Scientist: Which surface does this minibinder cover? The target is a SnoaL-like domain-containing protein from Bacteroidota.

Target sequence: MQTKEELRNLIDAYAYLGDEKKISEQMGLFTPDATYKVYMNGNLVAETVGTQNLEHEFNGHASQVKTYFTLNGQHTVKIDGASATGVSFSQIKMIRGSEGPDVLTDYSVKYEDTYVLENGKWFIKARIGHFVIVEARPLAQ

Starting binder: SIEELLKEFDYSYEDFDVVVTVSYNEERGLILRIYKNGKALMSYYPQIKREDIDYPEESLIKAGKDFADMAIDDIIHPIQ

Here is the predicted structure of the unmutated complex.
Amino acid sequence: MQTKEELRNLIDAYAYLGDEKKISEQMGLFTPDATYKVYMNGNLVAETVGTQNLEHEFNGHASQVKTYFTLNGQHTVKIDGASATGVSFSQIKMIRGSEGPDVLTDYSVKYEDTYVLENGKWFIKARIGHFVIVEARPLAQ
Amino acid sequence: SIEELLKEFDYSYEDFDVVVTVSYNEERGLILRIYKNGKALMSYYPQIKREDIDYPEESLIKAGKDFADMAIDDIIHPIQ
């Protein structure tokens, strides 16, 4: 069984599609009723339910970002039949414009995921992003 | 190094309430931060040295508000 590899491919596709701004395609990685929560330093700062709402929010964010660069790291999963959970870590760099120099934002994120197998394919049912390190600075030229 | 507070104020952008601080540290220079519930959400290090800081109170507040607008907008629209 290649379930661990399939779940790894799922979170890597999430990062690739997000970085390429292929948001409509990225929504296909989720169940339609999936939830996404963001915590920063212990504060719940965002909560989105459903892929229509999530697509809207991600497109809004993407419209302000010149460059995304995401590296996925460790991924540990627990599999129980047609259900699974995962913990993963990502480094996300973003460049956005400003009135002055472009701004580099640097995030270190821990994800806690719930996955579900439906019709022979794995989907993200819930994702919680813990943004552990959050820093911004002017992009040096 | 000790972080020296220059200005602190309450602020709200799109119904998201924060405390904004403008401070200085000799290693980092000028520091802009937003806080919610006593914890920092985002820090910005524009790399401005003490001699280059625009010290009038209204200038510090404007810098803080400009950063807060950008930071809160980033926060309330989920990061991918």

Colleague: It covers the target's strands around M40 and A136, and its last helix and tail reach in among target residues Y36, H61, R96 and Y107. All structures and outcomes here are computed, and none is measured. Each design is compared with the incumbent, the best one so far.

Scientist: Take P78A, in the binder's tail. Would that be a stronger or a weaker candidate for binding?

Colleague: Stronger, the predictions say, so it becomes the incumbent. Proline lies against the target's Y36, A46 and E57, while alanine touches Y36 and F58. Nearby, binder D73 gains a salt bridge to target R96, though it and binder H77 lose hydrogen bonds. Removing proline's ring may let the tail settle more comfortably.

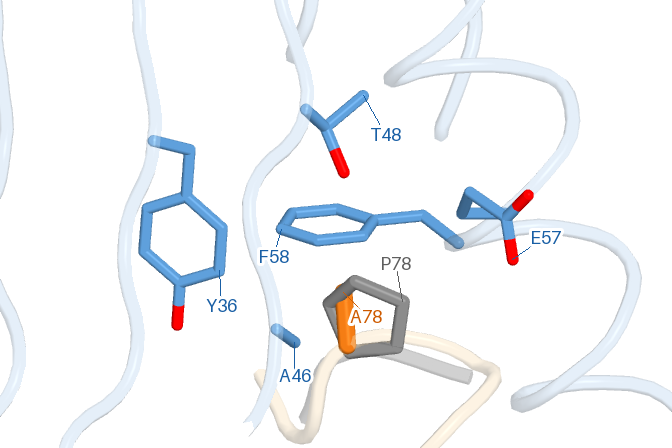
P78A beside target Y36, A46, E57 and F58, with the old side chain gray, the new one orange and target residues blue. In every panel, a dashed line is a polar contact in that particular model; only those that persist from model to model count as bonds in the text.

Scientist: Suppose someone swaps in K39L, L41R and Y45K, along and just after the binder's fourth strand. Is that an upgrade?

Colleague: No, a large predicted downgrade, with no reliable placement of the binder. In the incumbent, K39 touches target N41, L41 rests on M40, N43 and V45, and Y45 lies against E135. Putting a charge beside greasy M40 and V45 could be costly, but the three mutations can't be separated.

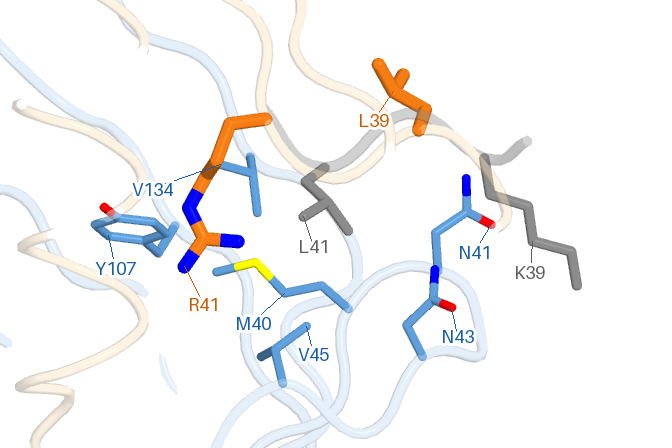
L41R and K39L laid onto the earlier design's pose, near target M40, N41, N43 and V45.

Scientist: Should K39R, S43N and Y44D, all on that strand, be considered a downgrade from the incumbent?

Colleague: Yes, a severe one by prediction, and again the binding arrangement is uncertain. Binder S43 normally pairs backbone to backbone with target A136, and Y44 covers A136, R137 and P138. Aspartate offers little of a ring's flat surface, which might contribute, though any of the three could be responsible.

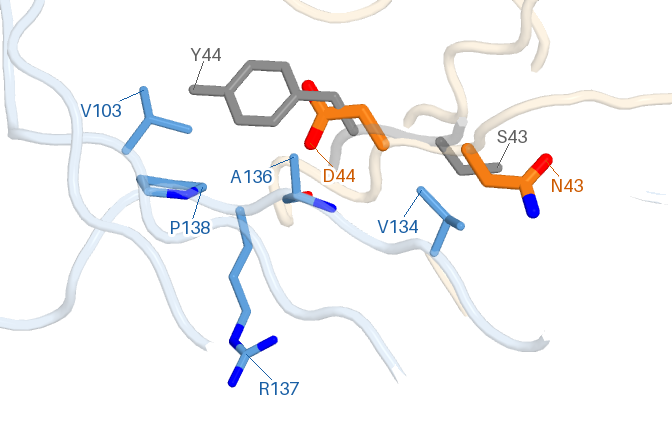
Y44D and S43N near target V134, A136, R137 and P138.

Scientist: Are K36L in the third strand, Y44F in the fourth and M70F in the helix harmful or helpful together?

Colleague: Very helpful in the predictions, and all three carry forward. L36 keeps the backbone hydrogen bond to target N43 and now nestles against that residue too. F44 covers the same A136 to P138 stretch as tyrosine, so the hydroxyl looks dispensable. F70 retains methionine's contacts with target R96 and V103 and extends to T105. Broader nonpolar contact is a plausible reason, but no single mutation can take the credit.

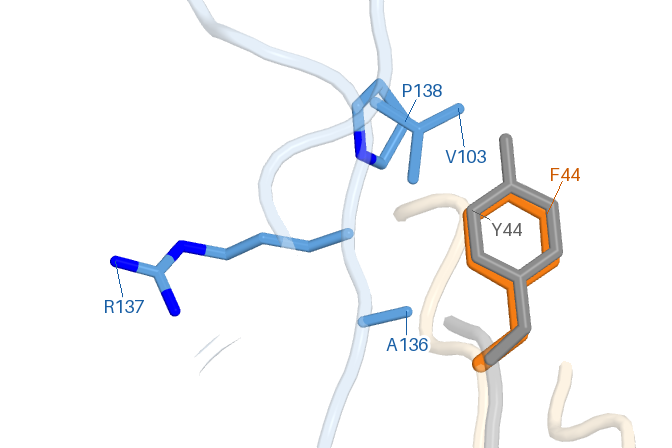
Y44F beside target V103, A136, R137 and P138.

Scientist: Back in the tail, does A78L make a stronger or a weaker candidate?

Colleague: Weaker, it is predicted, so alanine stays. Leucine keeps the contacts with target Y36, E57 and F58 and adds A46, E47 and T48. However, the backbone hydrogen bond to E57 disappears, and binder I79 loses touch with target V38. The extra bulk may nudge the tail out of place.

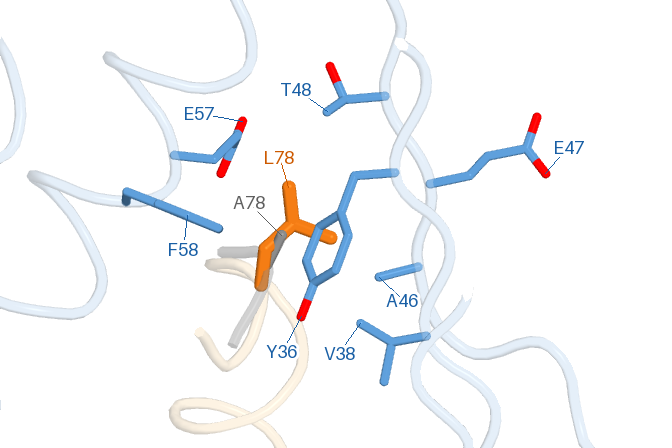
A78L among target Y36, A46, E47, T48, E57 and F58.

Scientist: Suppose the neighbouring residue gets I79L. Would that improve binding?

Colleague: No, it is expected to weaken it. Isoleucine sits in a largely hydrophobic pocket of target V38, M40, H61, M94, Y107 and F131. Leucine keeps most of that, and the backbone hydrogen bond to Y36, but loses M94. The two are the same size, so the pocket seems sensitive to where the side chain branches.

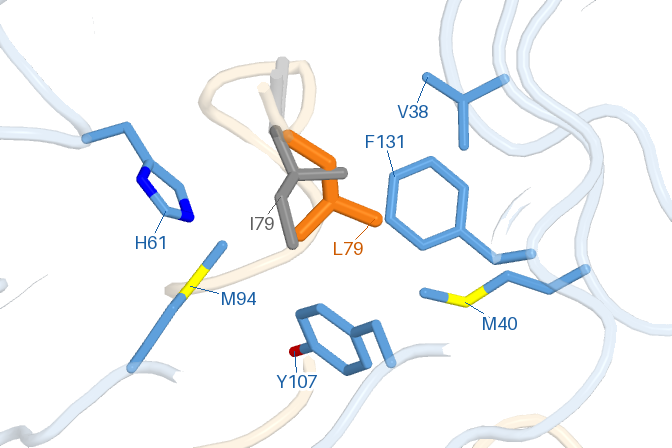
I79L among target V38, M40, H61, M94, Y107 and F131.

Scientist: Does D74N, in the binder's helix, count as a downgrade?

Colleague: Yes, a large computed downgrade. Aspartate forms a salt bridge with target R96 and hydrogen bonds with H61 and Y107. Asparagine still hydrogen bonds to R96, but loses the charge pairing and the other partners. Since the shapes are so alike, the carboxylate itself probably matters.

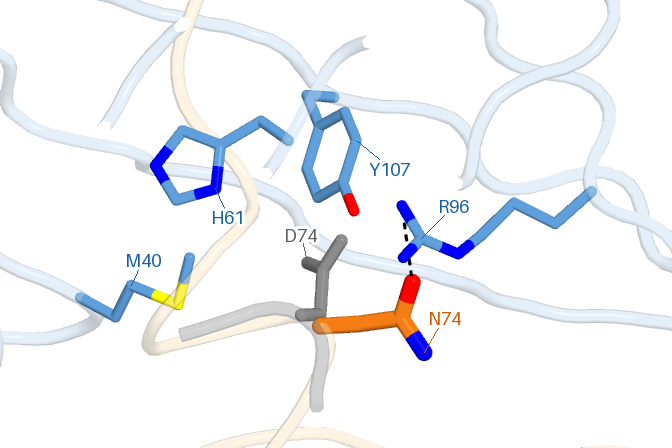
D74N near target H61, R96 and Y107.

Scientist: Is F44V, on the fourth strand, harmful or helpful?

Colleague: Very harmful, by prediction, and the binder has no dependable position on the target. Valine is hydrophobic and suits strands, but it is probably too short to span target A136, R137 and P138 as the phenyl ring does.

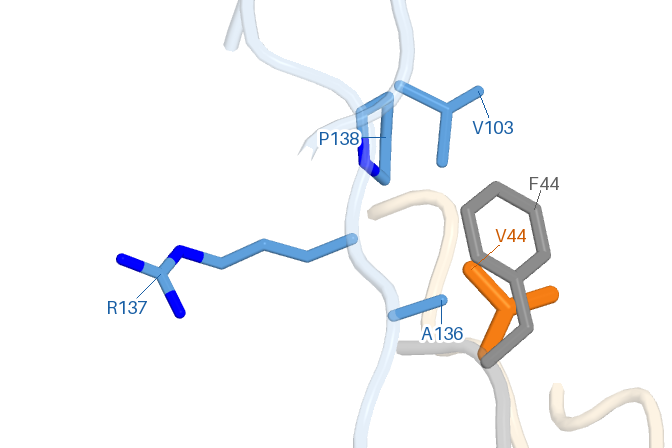
F44V near target A136, R137 and P138.

Scientist: Would M42I, on the same strand, be stronger or weaker?

Colleague: Weaker, in the computed comparison. Methionine reaches target V134 and A136, whereas isoleucine keeps only V134. Binder F70 also loses contact with target T105. A long, flexible, nonpolar chain seems to fit here better than one that branches next to the backbone.

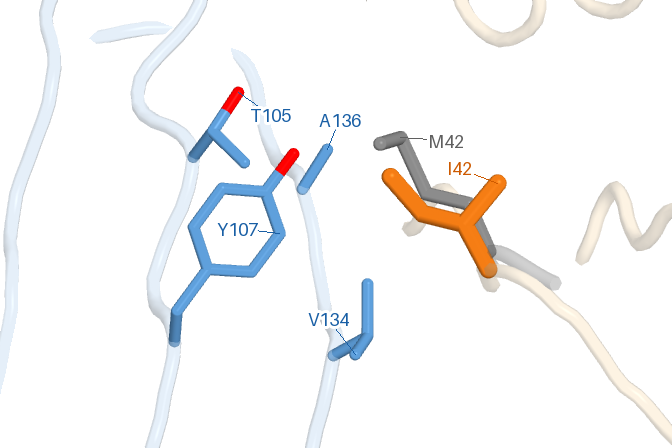
M42I near target T105, Y107, V134 and A136.

Scientist: Suppose it is M42R instead. Is that an upgrade?

Colleague: No, a steep predicted downgrade, with no trustworthy complex to inspect. Arginine is long and flexible, but it would bring a charge to methionine's nonpolar spot beside target V134 and A136. Taken with isoleucine, that suggests both shape and hydrophobicity count.

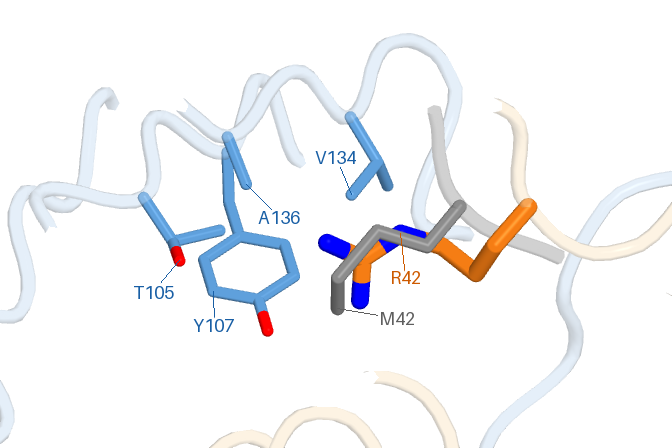
M42R near target T105, Y107, V134 and A136.

Scientist: Should we consider D74T, in the helix, a step down from the incumbent?

Colleague: Yes, a long step down in predicted binding, and the pose is unresolved. Threonine can hydrogen bond, but it cannot replace the salt bridge to target R96, and it may not reach H61 and Y107. As with asparagine, polarity alone appears insufficient.

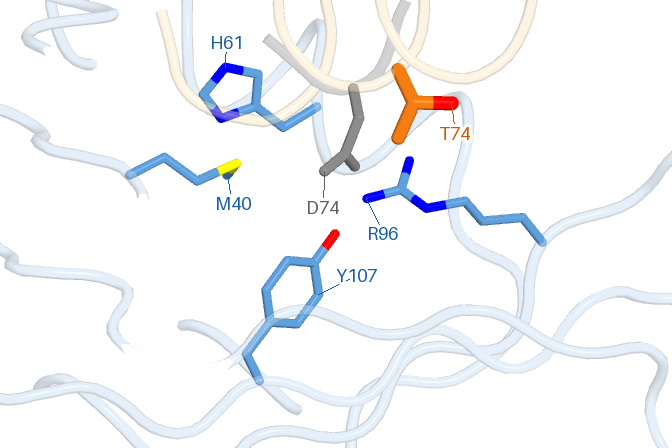
D74T near target H61, R96 and Y107.

Scientist: Does F44N on the fourth strand help or harm?

Colleague: It is predicted to do a lot of harm. Asparagine touches only target A136, giving up R137 and P138. Valine fares badly here too, as does the design containing aspartate, while tyrosine and phenylalanine both cover the whole stretch. That points to a need for an aromatic ring's breadth.

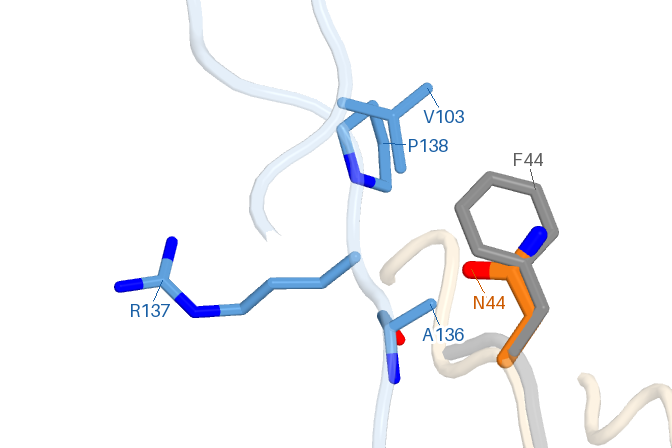
F44N beside target A136, R137 and P138.

Scientist: And A40V, earlier in that strand: a stronger candidate or a weaker one?

Colleague: Stronger, as modelled, and it becomes the incumbent. Both residues make the same backbone hydrogen bond to target N41. Elsewhere, binder M42 gains target T105 and binder A78 loses F58. The direct contacts don't explain the gain, though valine favors strands and may steady this one.

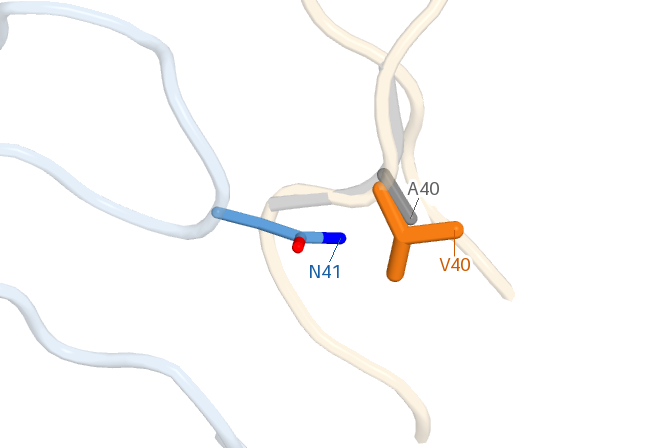
A40V beside target N41.

Scientist: Suppose we combine L36S in the third strand, I75M in the helix and Q80V at the tip. An upgrade?

Colleague: No, predicted binding falls sharply. S36 only grazes target N43 and loses the backbone hydrogen bond. M75 keeps target M40 but lets go of V45. V80 keeps Y68, but loses glutamine's contacts with G18 and F58 and its hydrogen bond to Q26. All three sites give something up, so the blame can't be assigned.

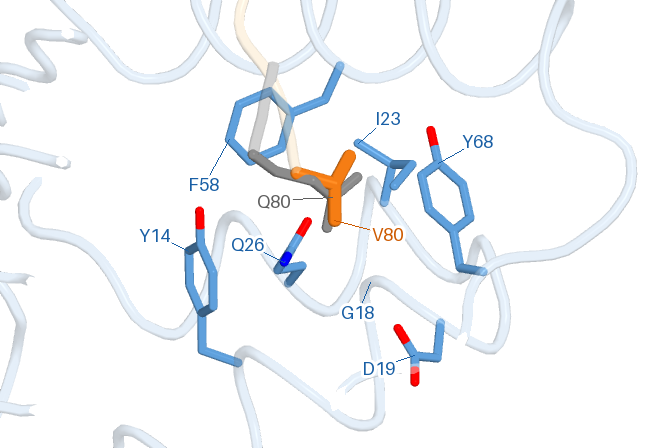
Q80V near target G18, Q26, F58 and Y68.

Scientist: Is H77S, in the loop after the helix, a downgrade?

Colleague: Yes, a major one in the predictions. Histidine hydrogen bonds to target E57 and lies against E57, G60 and H61. Serine loses all that and makes a backbone hydrogen bond to Y68 instead, which suggests the tail has shifted. The ring may be what holds it against the target's helix.

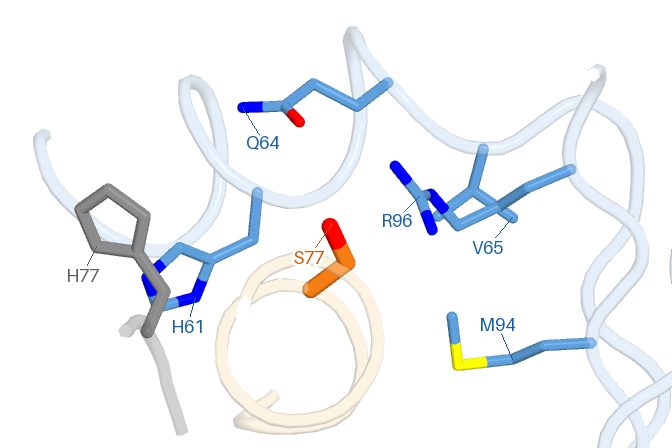
H77S, with the old binder laid onto the new pose, near target H61, Q64, V65, M94 and R96.

Scientist: Is D73N, in the binder's helix, harmful or helpful?

Colleague: Neither, apparently; predicted binding is about the same, and the incumbent stays. Both residues hydrogen bond to target Q64 through the backbone, an interaction that needs no charge. The same mutation is costly at neighbouring D74, where the side chain is directly engaged.

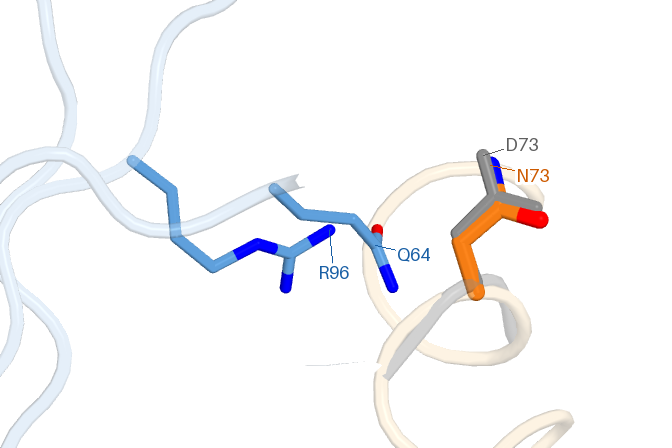
D73N near target Q64 and R96.

Scientist: Would F70M in the helix, with I79P and Q80F in the tail, be stronger or weaker?

Colleague: Far weaker, by computation. M70 touches only target R96, losing V103 and T105. P79 moves toward F58, H61 and Y68. F80 takes over much of isoleucine's role, meeting M94, Y107 and F131 and bonding through its backbone to Y36. The tail seems to slip by a residue, and refilling the pocket doesn't make up for the combined changes.

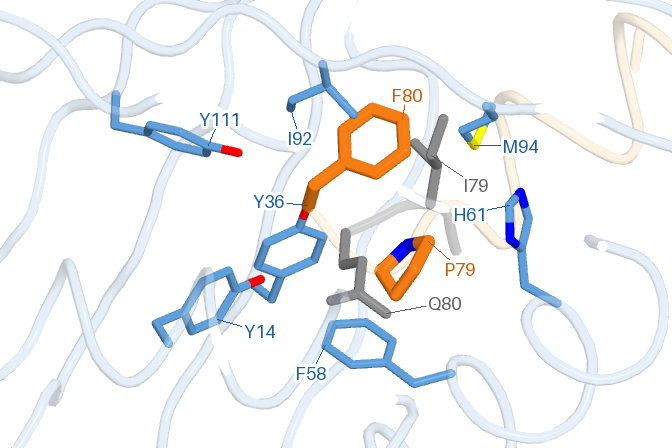
Q80F and I79P among target Y14, Y36, F58, H61, I92 and M94.

Scientist: Suppose A78E goes into the tail. Would that be an upgrade?

Colleague: No, a predicted downgrade. Glutamate keeps alanine's contacts with target Y36 and E57, reaches A46 and F58, and adds hydrogen bonds to T48 and the backbone of E47. Those gains don't explain the result. Confining a charge near acidic E47 and E57 may be costly, and since proline and leucine also trail alanine, the site may simply prefer something small.

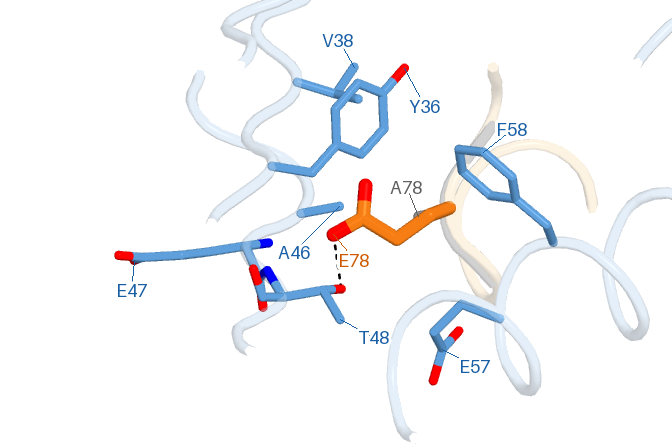
A78E among target Y36, A46, E47, T48, E57 and F58.

Scientist: Should K39T, on the fourth strand, be considered a downgrade?

Colleague: Yes, it is expected to bind less well. Lysine rests against target G42, and threonine trades that for hydrogen bonds to N43 and the backbone of N41. The contacts give no clear reason, though hydrogen bonds on an exposed loop may gain little over those with water.

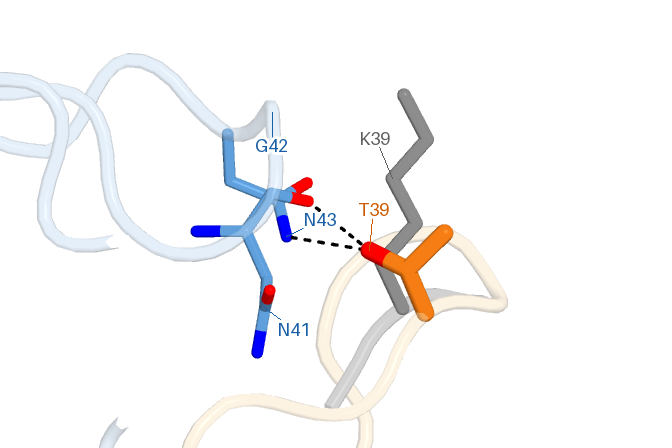
K39T beside target N41, G42 and N43.

Scientist: Which design comes out best overall?

Colleague: The one carrying P78A, K36L, Y44F, M70F and A40V. It is predicted to bind far better than the start, and its modelled interface is confident.

Final binder: SIEELLKEFDYSYEDFDVVVTVSYNEERGLILRIYLNGKVLMSFYPQIKREDIDYPEESLIKAGKDFADFAIDDIIHAIQ

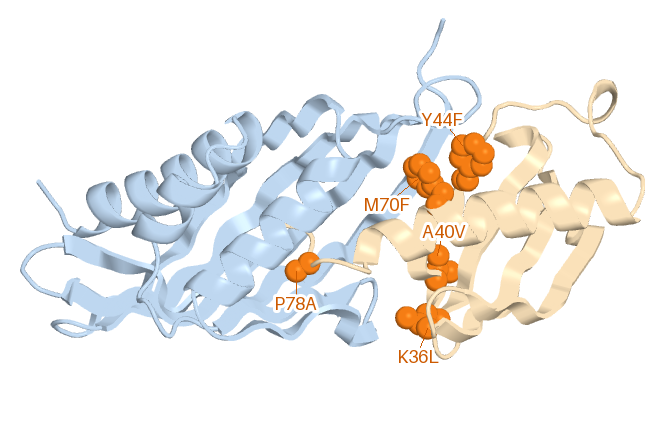
The whole final complex, with the target pale blue, the binder pale orange and side chains that differ from the start as orange spheres.

Scientist: So what does this target want from a binder?

Colleague: In the binder's helix and tail, the predictions favor aspartate at 74 for target R96, H61 and Y107, histidine at 77 against E57 to H61, a small residue at 78, and isoleucine at 79 in the hydrophobic pocket. Position 73 accepts losing its charge.

Along the fourth strand, they favor backbone pairing with target V134 and A136, valine at 40, methionine at 42, an aromatic ring at 44, and lysine over threonine at 39. Binder L36, L41, I75, F70 and Q80 also make contacts worth keeping, though their support comes only from combined mutations.

The predictions argue against neutralizing 74, shrinking 44 or 77, putting branching or charge at 42, enlarging 78 or reshaping 79. Extra contacts alone are no reason to expect tighter binding.